# Reading a nanobody's interface with glutaredoxin

The target is a glutaredoxin from Gammaproteobacteria, a member of a family of small proteins that carry out thiol-disulfide exchange.

Target sequence: MSNIIIYTTAYCPYCVHAKRLLDSKTIEYTEISVGSDPTKRADMMQKSQRRTVPQIFNGDTHIGDCMELYGFESDGTLDKLLA

Starting nanobody sequence: EVQLVESGGGLVQPGGSLRLSCAASGRTDSIIVSAWYRQAPGKGRELVAGILVRLGPDYADSVKGRFTISRDNAKNTLYLQMNSLRPEDTAVYYCVAFTYDDDDDEYYDYDHYAYWGQGTLVTVSS

This is the structural model for those sequences.
Amino acid sequence: MSNIIIYTTAYCPYCVHAKRLLDSKTIEYTEISVGSDPTKRADMMQKSQRRTVPQIFNGDTHIGDCMELYGFESDGTLDKLLA
Amino acid sequence: EVQLVESGGGLVQPGGSLRLSCAASGRTDSIIVSAWYRQAPGKGRELVAGILVRLGPDYADSVKGRFTISRDNAKNTLYLQMNSLRPEDTAVYYCVAFTYDDDDDEYYDYDHYAYWGQGTLVTVSS
Repeated sequence: MSNIIIYTTAYCPYCVHAKRLLDSKTIEYTEISVGSDPTKRADMMQKSQRRTVPQIFNGDTHIGDCMELYGFESDGTLDKLLA
Repeated sequence: EVQLVESGGGLVQPGGSLRLSCAASGRTDSIIVSAWYRQAPGKGRELVAGILVRLGPDYADSVKGRFTISRDNAKNTLYLQMNSLRPEDTAVYYCVAFTYDDDDDEYYDYDHYAYWGQGTLVTVSS
């Protein structure tokens, strides 16, 4: 069973774009908003070593940001990463 | 330090067309993403269309095939061509520019680095 998590802020256009890809694949994911929560922001930054949203995880495995997610889709590896 | 002025809203019949314009001024070289949001009465703001760096135009499913986002970089102006308008497209349309901050690289937050216009009302009604 996959455990897909996406860290977002409210009006982030890349976050919307990333969620559309996940939705198109019928992926259930947990959205964690970091816009007004310093603890969740720190957790995202510690786990991903990134400072930006979105960041997508499967369990403890960091998949990447929006651009990386679309890159994996383009090269045919995203479904395995989301499994 | 970015100012946005929307224009082109108005009253139009179902099936009609409008073109919204958003003129940007100020530190326009700091803009990394440009987008249109809309807010219908009693609802939250939703992304209608955006031009994403390296990914190109992105559209909400409800407007895909009917709306076209474009930008004239020489004029620093963002456009939204709206065709085949429906009553459910009635909303205040907001232009938004997302910028980077050269002086703050601890955390990038699109909500924090967003500049919003004042909005232009589009009413689709017979």

The site takes in the target's stretch from T9 to R20, along with V34 and G35, the helix bearing R41, M44 and M45, the loop from R51 to V53, and the helix bearing C66, M67 and Y70. Numbering is sequential along each chain and follows no antibody scheme. The nanobody's variable loops are called CDR1, CDR2 and CDR3.

Every structure and change in binding described here is computed, not measured.

## Trial 1: V53R and Y107F

If the starting nanobody adopts V53R and Y107F, are they worth keeping?

Prediction: Yes, binding improves, and this design becomes the running best. The start has no reliable placement on the target, so there are no earlier contacts to compare. Now the binder's R53, in CDR2, makes a backbone hydrogen bond to target Y14, and its F107, in CDR3, nestles among target T9, V34, R41, M44, M45 and V53. That largely nonpolar patch plausibly suits phenylalanine, but this trial cannot divide the credit between the edits.

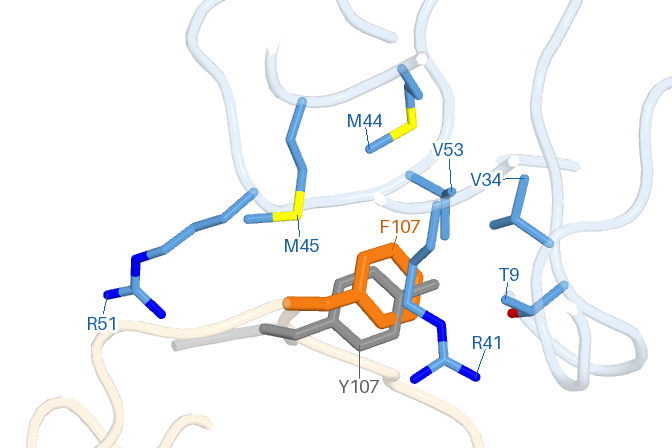
Y107F is shown with the old side chain in gray, the new one in orange, and target T9, V34, R41, M44, M45, R51 and V53 in blue. Only one of the repeated predictions is pictured each time, with dashes for its possible hydrogen bonds; the description keeps to bonds found in a majority of the models.

## Trial 2: Y100D

Is Y100D an edit you would regret ordering?

Prediction: Not really; binding is about the same, and the running best stays as it is. Neither tyrosine nor aspartate at this CDR3 position keeps a contact with the target, which may be why trading a ring for a negative charge matters so little.

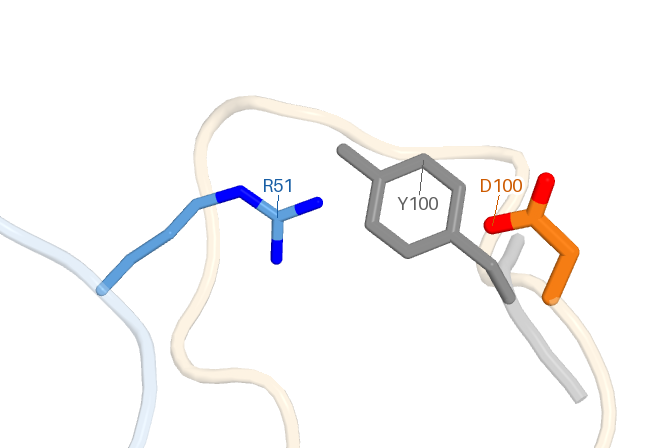
Y100D is shown with target R51.

## Trial 3: Y100R

Does Y100R improve recognition of the target?

Prediction: Yes, recognition improves, and the edit is carried forward. Like the tyrosine it replaces, the arginine has no lasting contact with the target. Elsewhere, binder F98 stops touching target Y11. The edit adds positive charge to an acidic CDR3, but the contacts do not explain the gain.

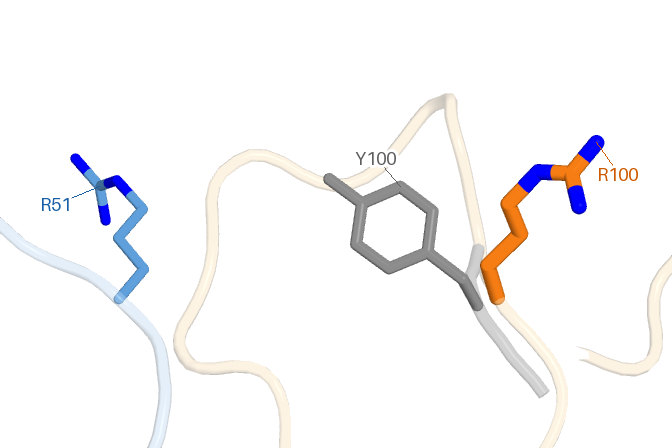
Y100R is shown with target R51.

## Trial 4: F107Y

How does binding shift if the binder takes on F107Y?

Prediction: It likely weakens, so F107 stays. Phenylalanine lies against target T9, V34, R41, M44, M45 and V53, whereas tyrosine rests only on target R51. New contacts of binder F98 with target Y11 and binder Y108 with target T52 do not compensate.

This reversal isolates one edit from trial 1. Tyrosine differs only by a hydroxyl, so the patch probably has little room for that group or cannot replace the water it would give up.

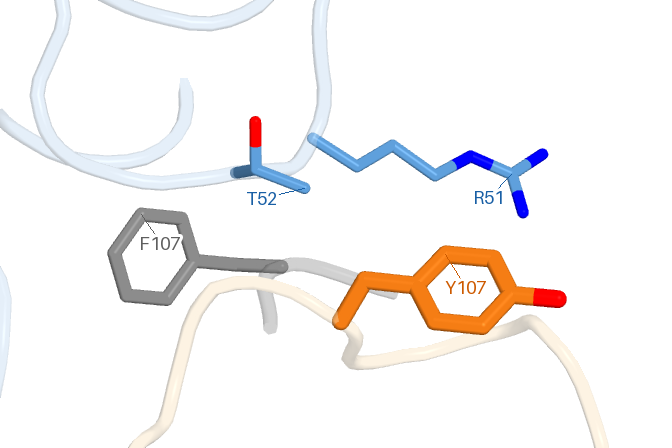
F107Y is shown with target R51 and T52, with the old binder laid onto the new pose.

## Trial 5: F98I

If you introduce F98I, does binding go down?

Prediction: Yes, it drops, and the edit is set aside. Both side chains at this CDR3 position touch target P13, but binder F107 loses its contact with target M45. A flat aromatic ring may fit against proline better than branched isoleucine does, and may help position the rest of the loop.

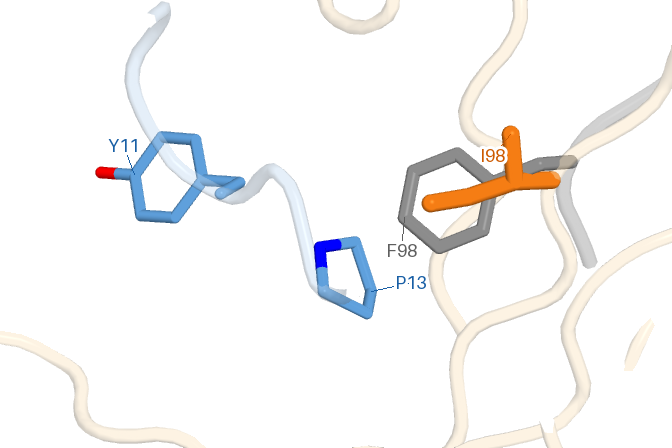
F98I is shown with target Y11 and P13.

## Trial 6: V33L and F107D

Would V33L and F107D be worth keeping as a pair?

Prediction: No, binding declines sharply, and neither is kept. In the running best, the binder's V33 in CDR1 sits against target P13 and Y14, while its F107 fills the nonpolar patch. The variant cannot be placed on the target with confidence. Extra bulk at 33, charge at 107, or both could be responsible.

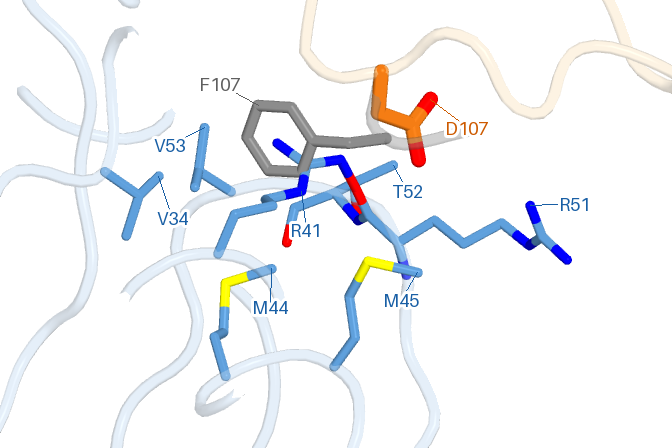
F107D is shown with target V34, R41, M44, M45, R51, T52 and V53.

## Trial 7: F107E

Would you regret ordering F107E?

Prediction: Probably; binding gets worse, and the running best stands. With glutamate in place of the ring, no dependable binding pose emerges. Target R41 and R51 might look like partners for an acid, but the result suggests that covering target V34, M44 and M45 with a nonpolar group matters more.

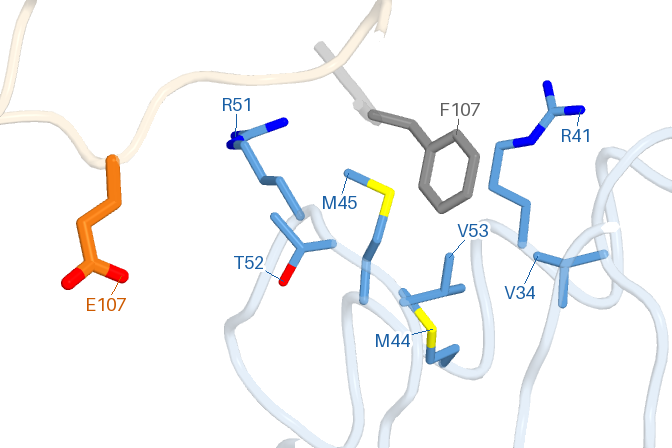
F107E is shown with target V34, R41, M44, M45, R51, T52 and V53, with the variant laid onto the earlier design's pose.

## Trial 8: D101P

Does D101P confer better recognition of the target?

Prediction: Yes, recognition improves, and D101P joins the running best. This CDR3 position holds no consistent target contact before or after, but other contacts shift. Binder L47 gains a backbone hydrogen bond to target R20, binder F98 regains target Y11, and binder F107 reaches target R51. Meanwhile, binder L52 leaves target P13, and binder Y110 leaves target P13 and V53. Proline restricts the backbone, so it may help by favoring a loop shape that suits the site.

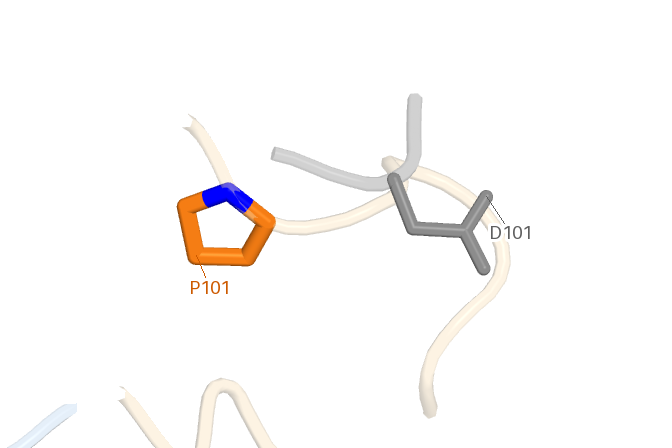
D101P is shown with no target residue close enough to draw.

## Trial 9: F98N

What happens to binding if the binder takes on F98N?

Prediction: It likely weakens a great deal, so F98 stays. The ring lies against target Y11 and P13, and with small, polar asparagine the binder has no convincing placement. Together with F98I, this suggests that the position needs a large nonpolar side chain, preferably aromatic.

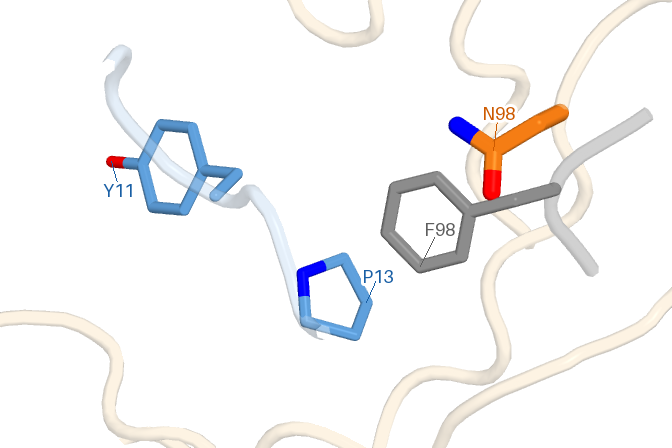
F98N is shown with target Y11 and P13.

## Trial 10: D58S and Y108E

If you introduce D58S and Y108E together, does binding go down?

Prediction: Yes, it drops steeply, and both edits are left behind. In CDR2, binder D58 hydrogen-bonds to target H17, forms a salt bridge with target R20, and leans on both. Short, uncharged serine keeps only the hydrogen bond.

In CDR3, binder Y108 lies along target R51 and T52 and hydrogen-bonds with that arginine, including backbone to backbone. Glutamate instead makes a backbone hydrogen bond to target R41. Binder D103 also loses its backbone bond to target R51, and binder F107 slips off target T9 and V34. This trial cannot apportion the loss between the edits.

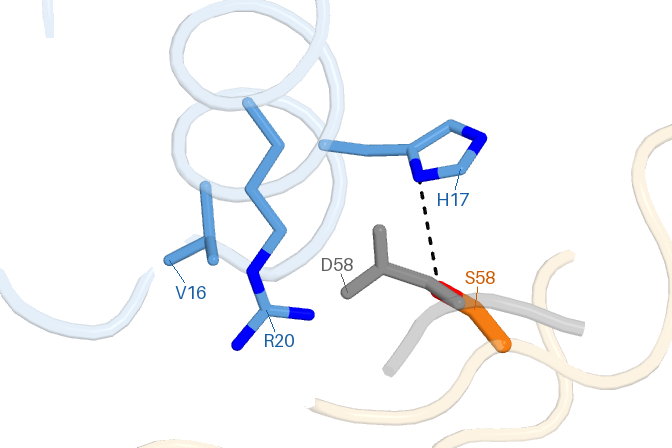
D58S is shown with target V16, H17 and R20.

## Trial 11: Y108E

Is Y108E worth keeping if it is adopted alone?

Prediction: No, binding declines, and Y108 stays. Glutamate preserves the backbone pairing with target R51 and the contact with target T52, but gives up tyrosine's packing and additional hydrogen bond with the arginine. Hydrogen bonds from binder D103 to target R51 and from binder D111 to the backbone of target C12 also disappear.

An opposite charge apparently cannot replace a ring lying along arginine. The decline is smaller than in trial 10, which suggests that D58S adds to the harm there.

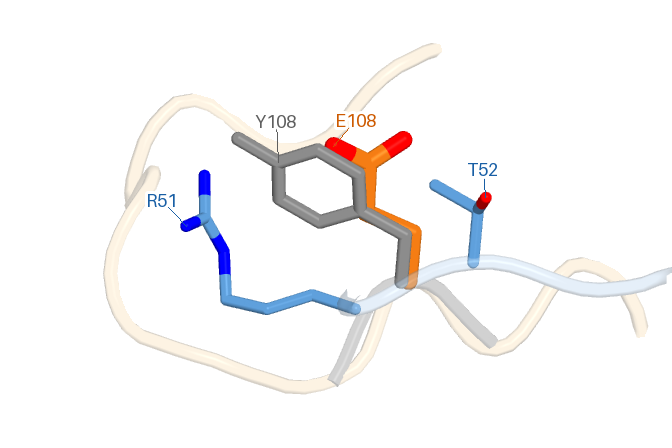
Y108E is shown with target R51 and T52.

## Trial 12: F107Y

With P101 now in the binder, is F107Y something you would regret ordering?

Prediction: Probably; binding gets worse, and F107 remains. Tyrosine retains target R41, M45 and R51 but loses target T9, V34, M44, T52 and V53. Binder D111 also loses its packing against target A10 and its bond to the backbone of target C12. As in trial 4, the hydroxyl seems to keep the ring from settling fully into the patch.

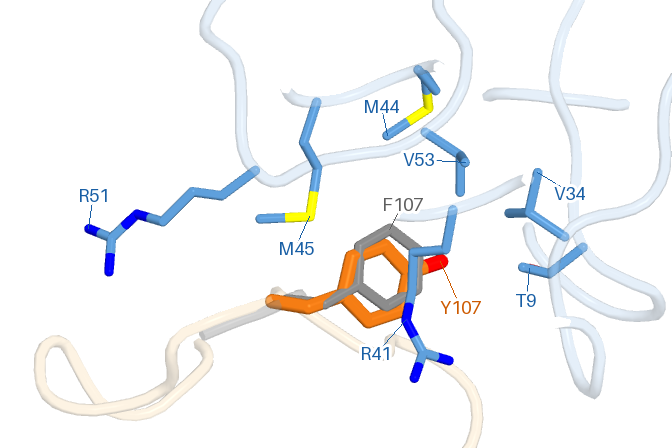
F107Y is shown with target T9, V34, R41, M44, M45, R51 and V53.

## Trial 13: P57M

Does P57M help the binder recognize the target?

Prediction: Yes, recognition improves, and P57M enters the running best. Proline and methionine at this CDR2 position both only graze target H17, and binder R53 loses its backbone hydrogen bond to target Y14. Removing proline may let the backbone relax, but the contacts offer no clear reason for the gain.

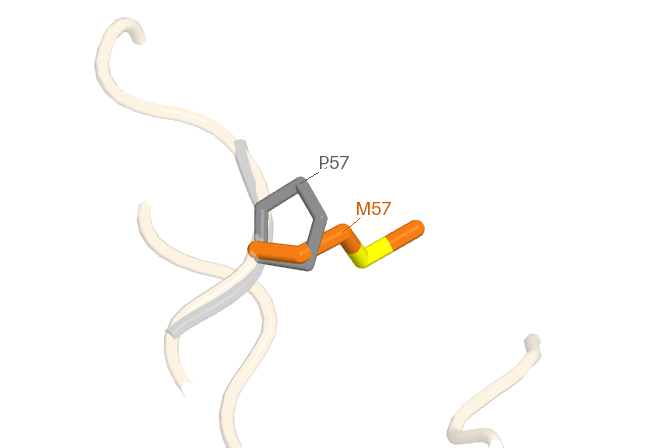
P57M is shown with no target residue near enough to draw.

## Trial 14: V33L

How does binding shift with V33L alone?

Prediction: It likely weakens greatly, so V33 stays. Leucine touches target P13 and Y14 just as valine does. Binder L52 even regains target P13, and binder R53 its backbone bond to target Y14, so the contacts do not account for the loss. One possibility is that the space fits valine too closely to accept a longer side chain without strain.

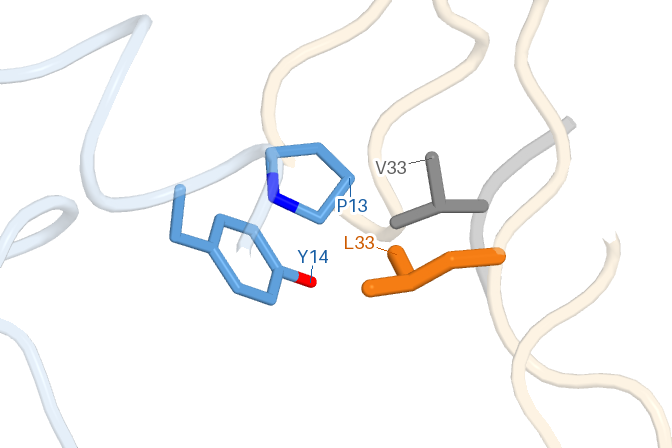
V33L is shown with target P13 and Y14.

## Trial 15: L52F and F107Y

If you introduce L52F and F107Y, does binding fall?

Prediction: Yes, it falls a long way, and neither edit is kept. In CDR2, binder F52 adds target P13 to leucine's contacts with target Y14 and H17. Binder Y107 again reaches only target R41, M45 and R51. Binder I32 gains target Y14, but binder L47, L55 and D58 lose their packing against target P13, C66 and R20, respectively.

The loss exceeds those from F107Y alone in earlier designs, hinting that the ring at 52 crowds its neighbors, though L52F is not tested separately.

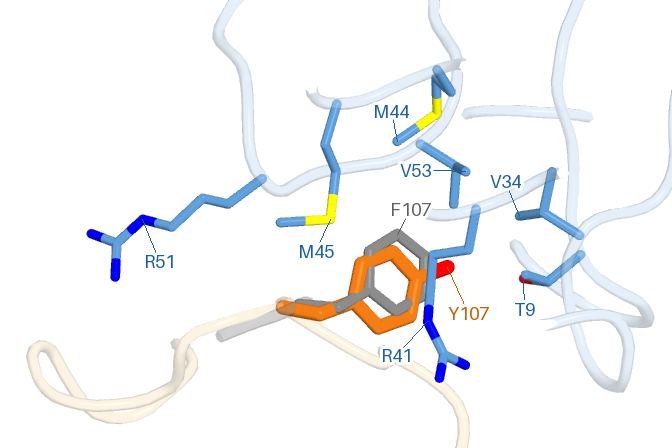
F107Y is shown beside target T9, V34, R41, M44, M45, R51 and V53.

## Trial 16: V33Y

If V33Y is adopted, is it worth keeping?

Prediction: No, binding declines severely, and the running best is unchanged. Tyrosine keeps valine's contact with target P13 but loses target Y14. In the binder's framework, Y37 loses its hydrogen bond to the backbone of target Y11, while binder R45 and L47 come away from target Y11 and P13, respectively. Taken with V33L, this points to a tight size limit.

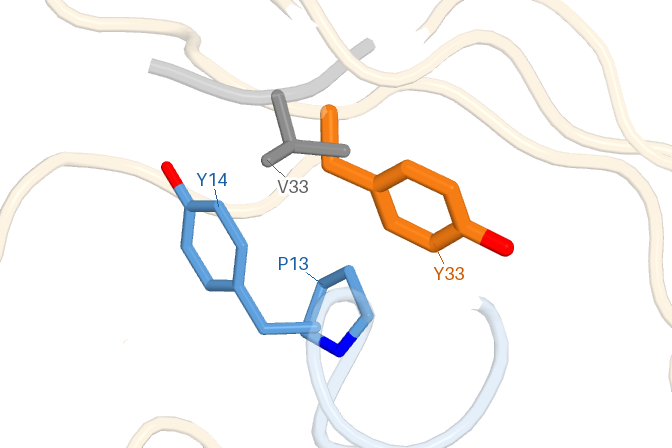
V33Y is shown with target P13 and Y14.

## Trial 17: Y110M

Is Y110M an order you would regret?

Prediction: Not really; binding barely changes, and the running best keeps Y110. In CDR3, tyrosine touches target C12 and Y14, while methionine touches target P13 and Y14. Binder L52 regains target P13, and binder R53 its backbone bond to target Y14. Either large side chain seems able to cover this surface.

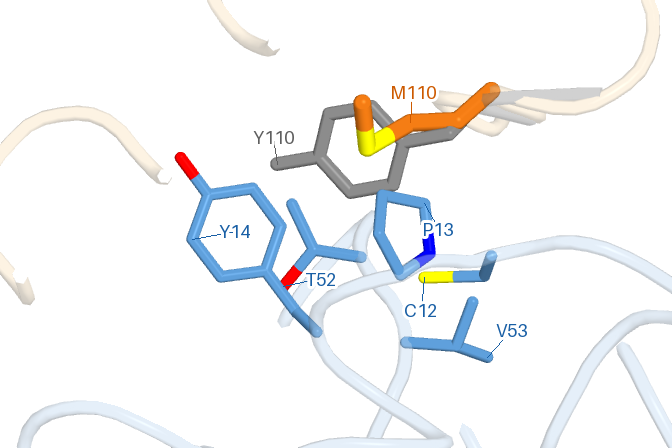
Y110M is shown with target C12, P13, Y14, T52 and V53.

## The overall best and what the target wants

The overall best is the design from trial 13, carrying V53R, P57M, Y100R, D101P and Y107F. It is predicted to bind far better than the start, and its interface is modelled with confidence.

Final sequence: EVQLVESGGGLVQPGGSLRLSCAASGRTDSIIVSAWYRQAPGKGRELVAGILRRLGMDYADSVKGRFTISRDNAKNTLYLQMNSLRPEDTAVYYCVAFTRPDDDDEFYDYDHYAYWGQGTLVTVSS

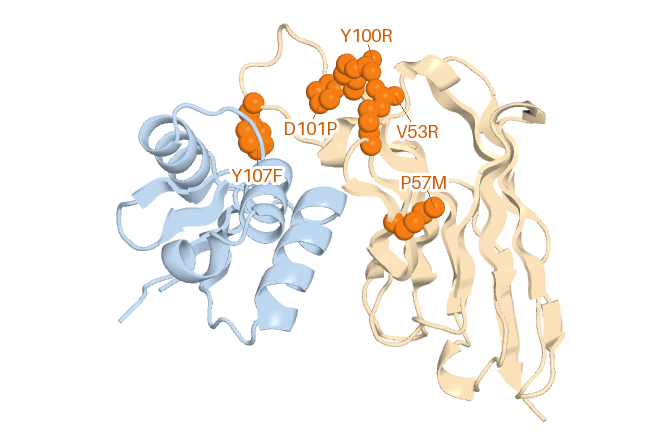
The whole final complex is shown with the target in pale blue, the binder in pale orange, and side chains that differ from the start as orange spheres.

The predictions favor aromatic side chains at key CDR3 positions: phenylalanine at 107 for the patch around target V34, M44 and M45, phenylalanine at 98 against target Y11 and P13, and tyrosine at 108 along target R51. They also favor a compact valine at binder position 33 against target P13 and Y14 and, on less direct evidence, aspartate at 58 facing target H17 and R20.

Other modelled contacts go untested. Binder Y37, R45 and W116 gather around target Y11, binder D111 hydrogen-bonds along target T9 to C12, and binder L55 reaches target C66, M67 and Y70.

Away from close contact, the predictions prefer the binder's R100, P101 and M57 for reasons that remain unclear, and its position 110 accepts methionine about as well as tyrosine. They weigh against a binder with a hydroxyl or negative charge at 107, isoleucine or asparagine at 98, glutamate at 108, or added bulk at 33.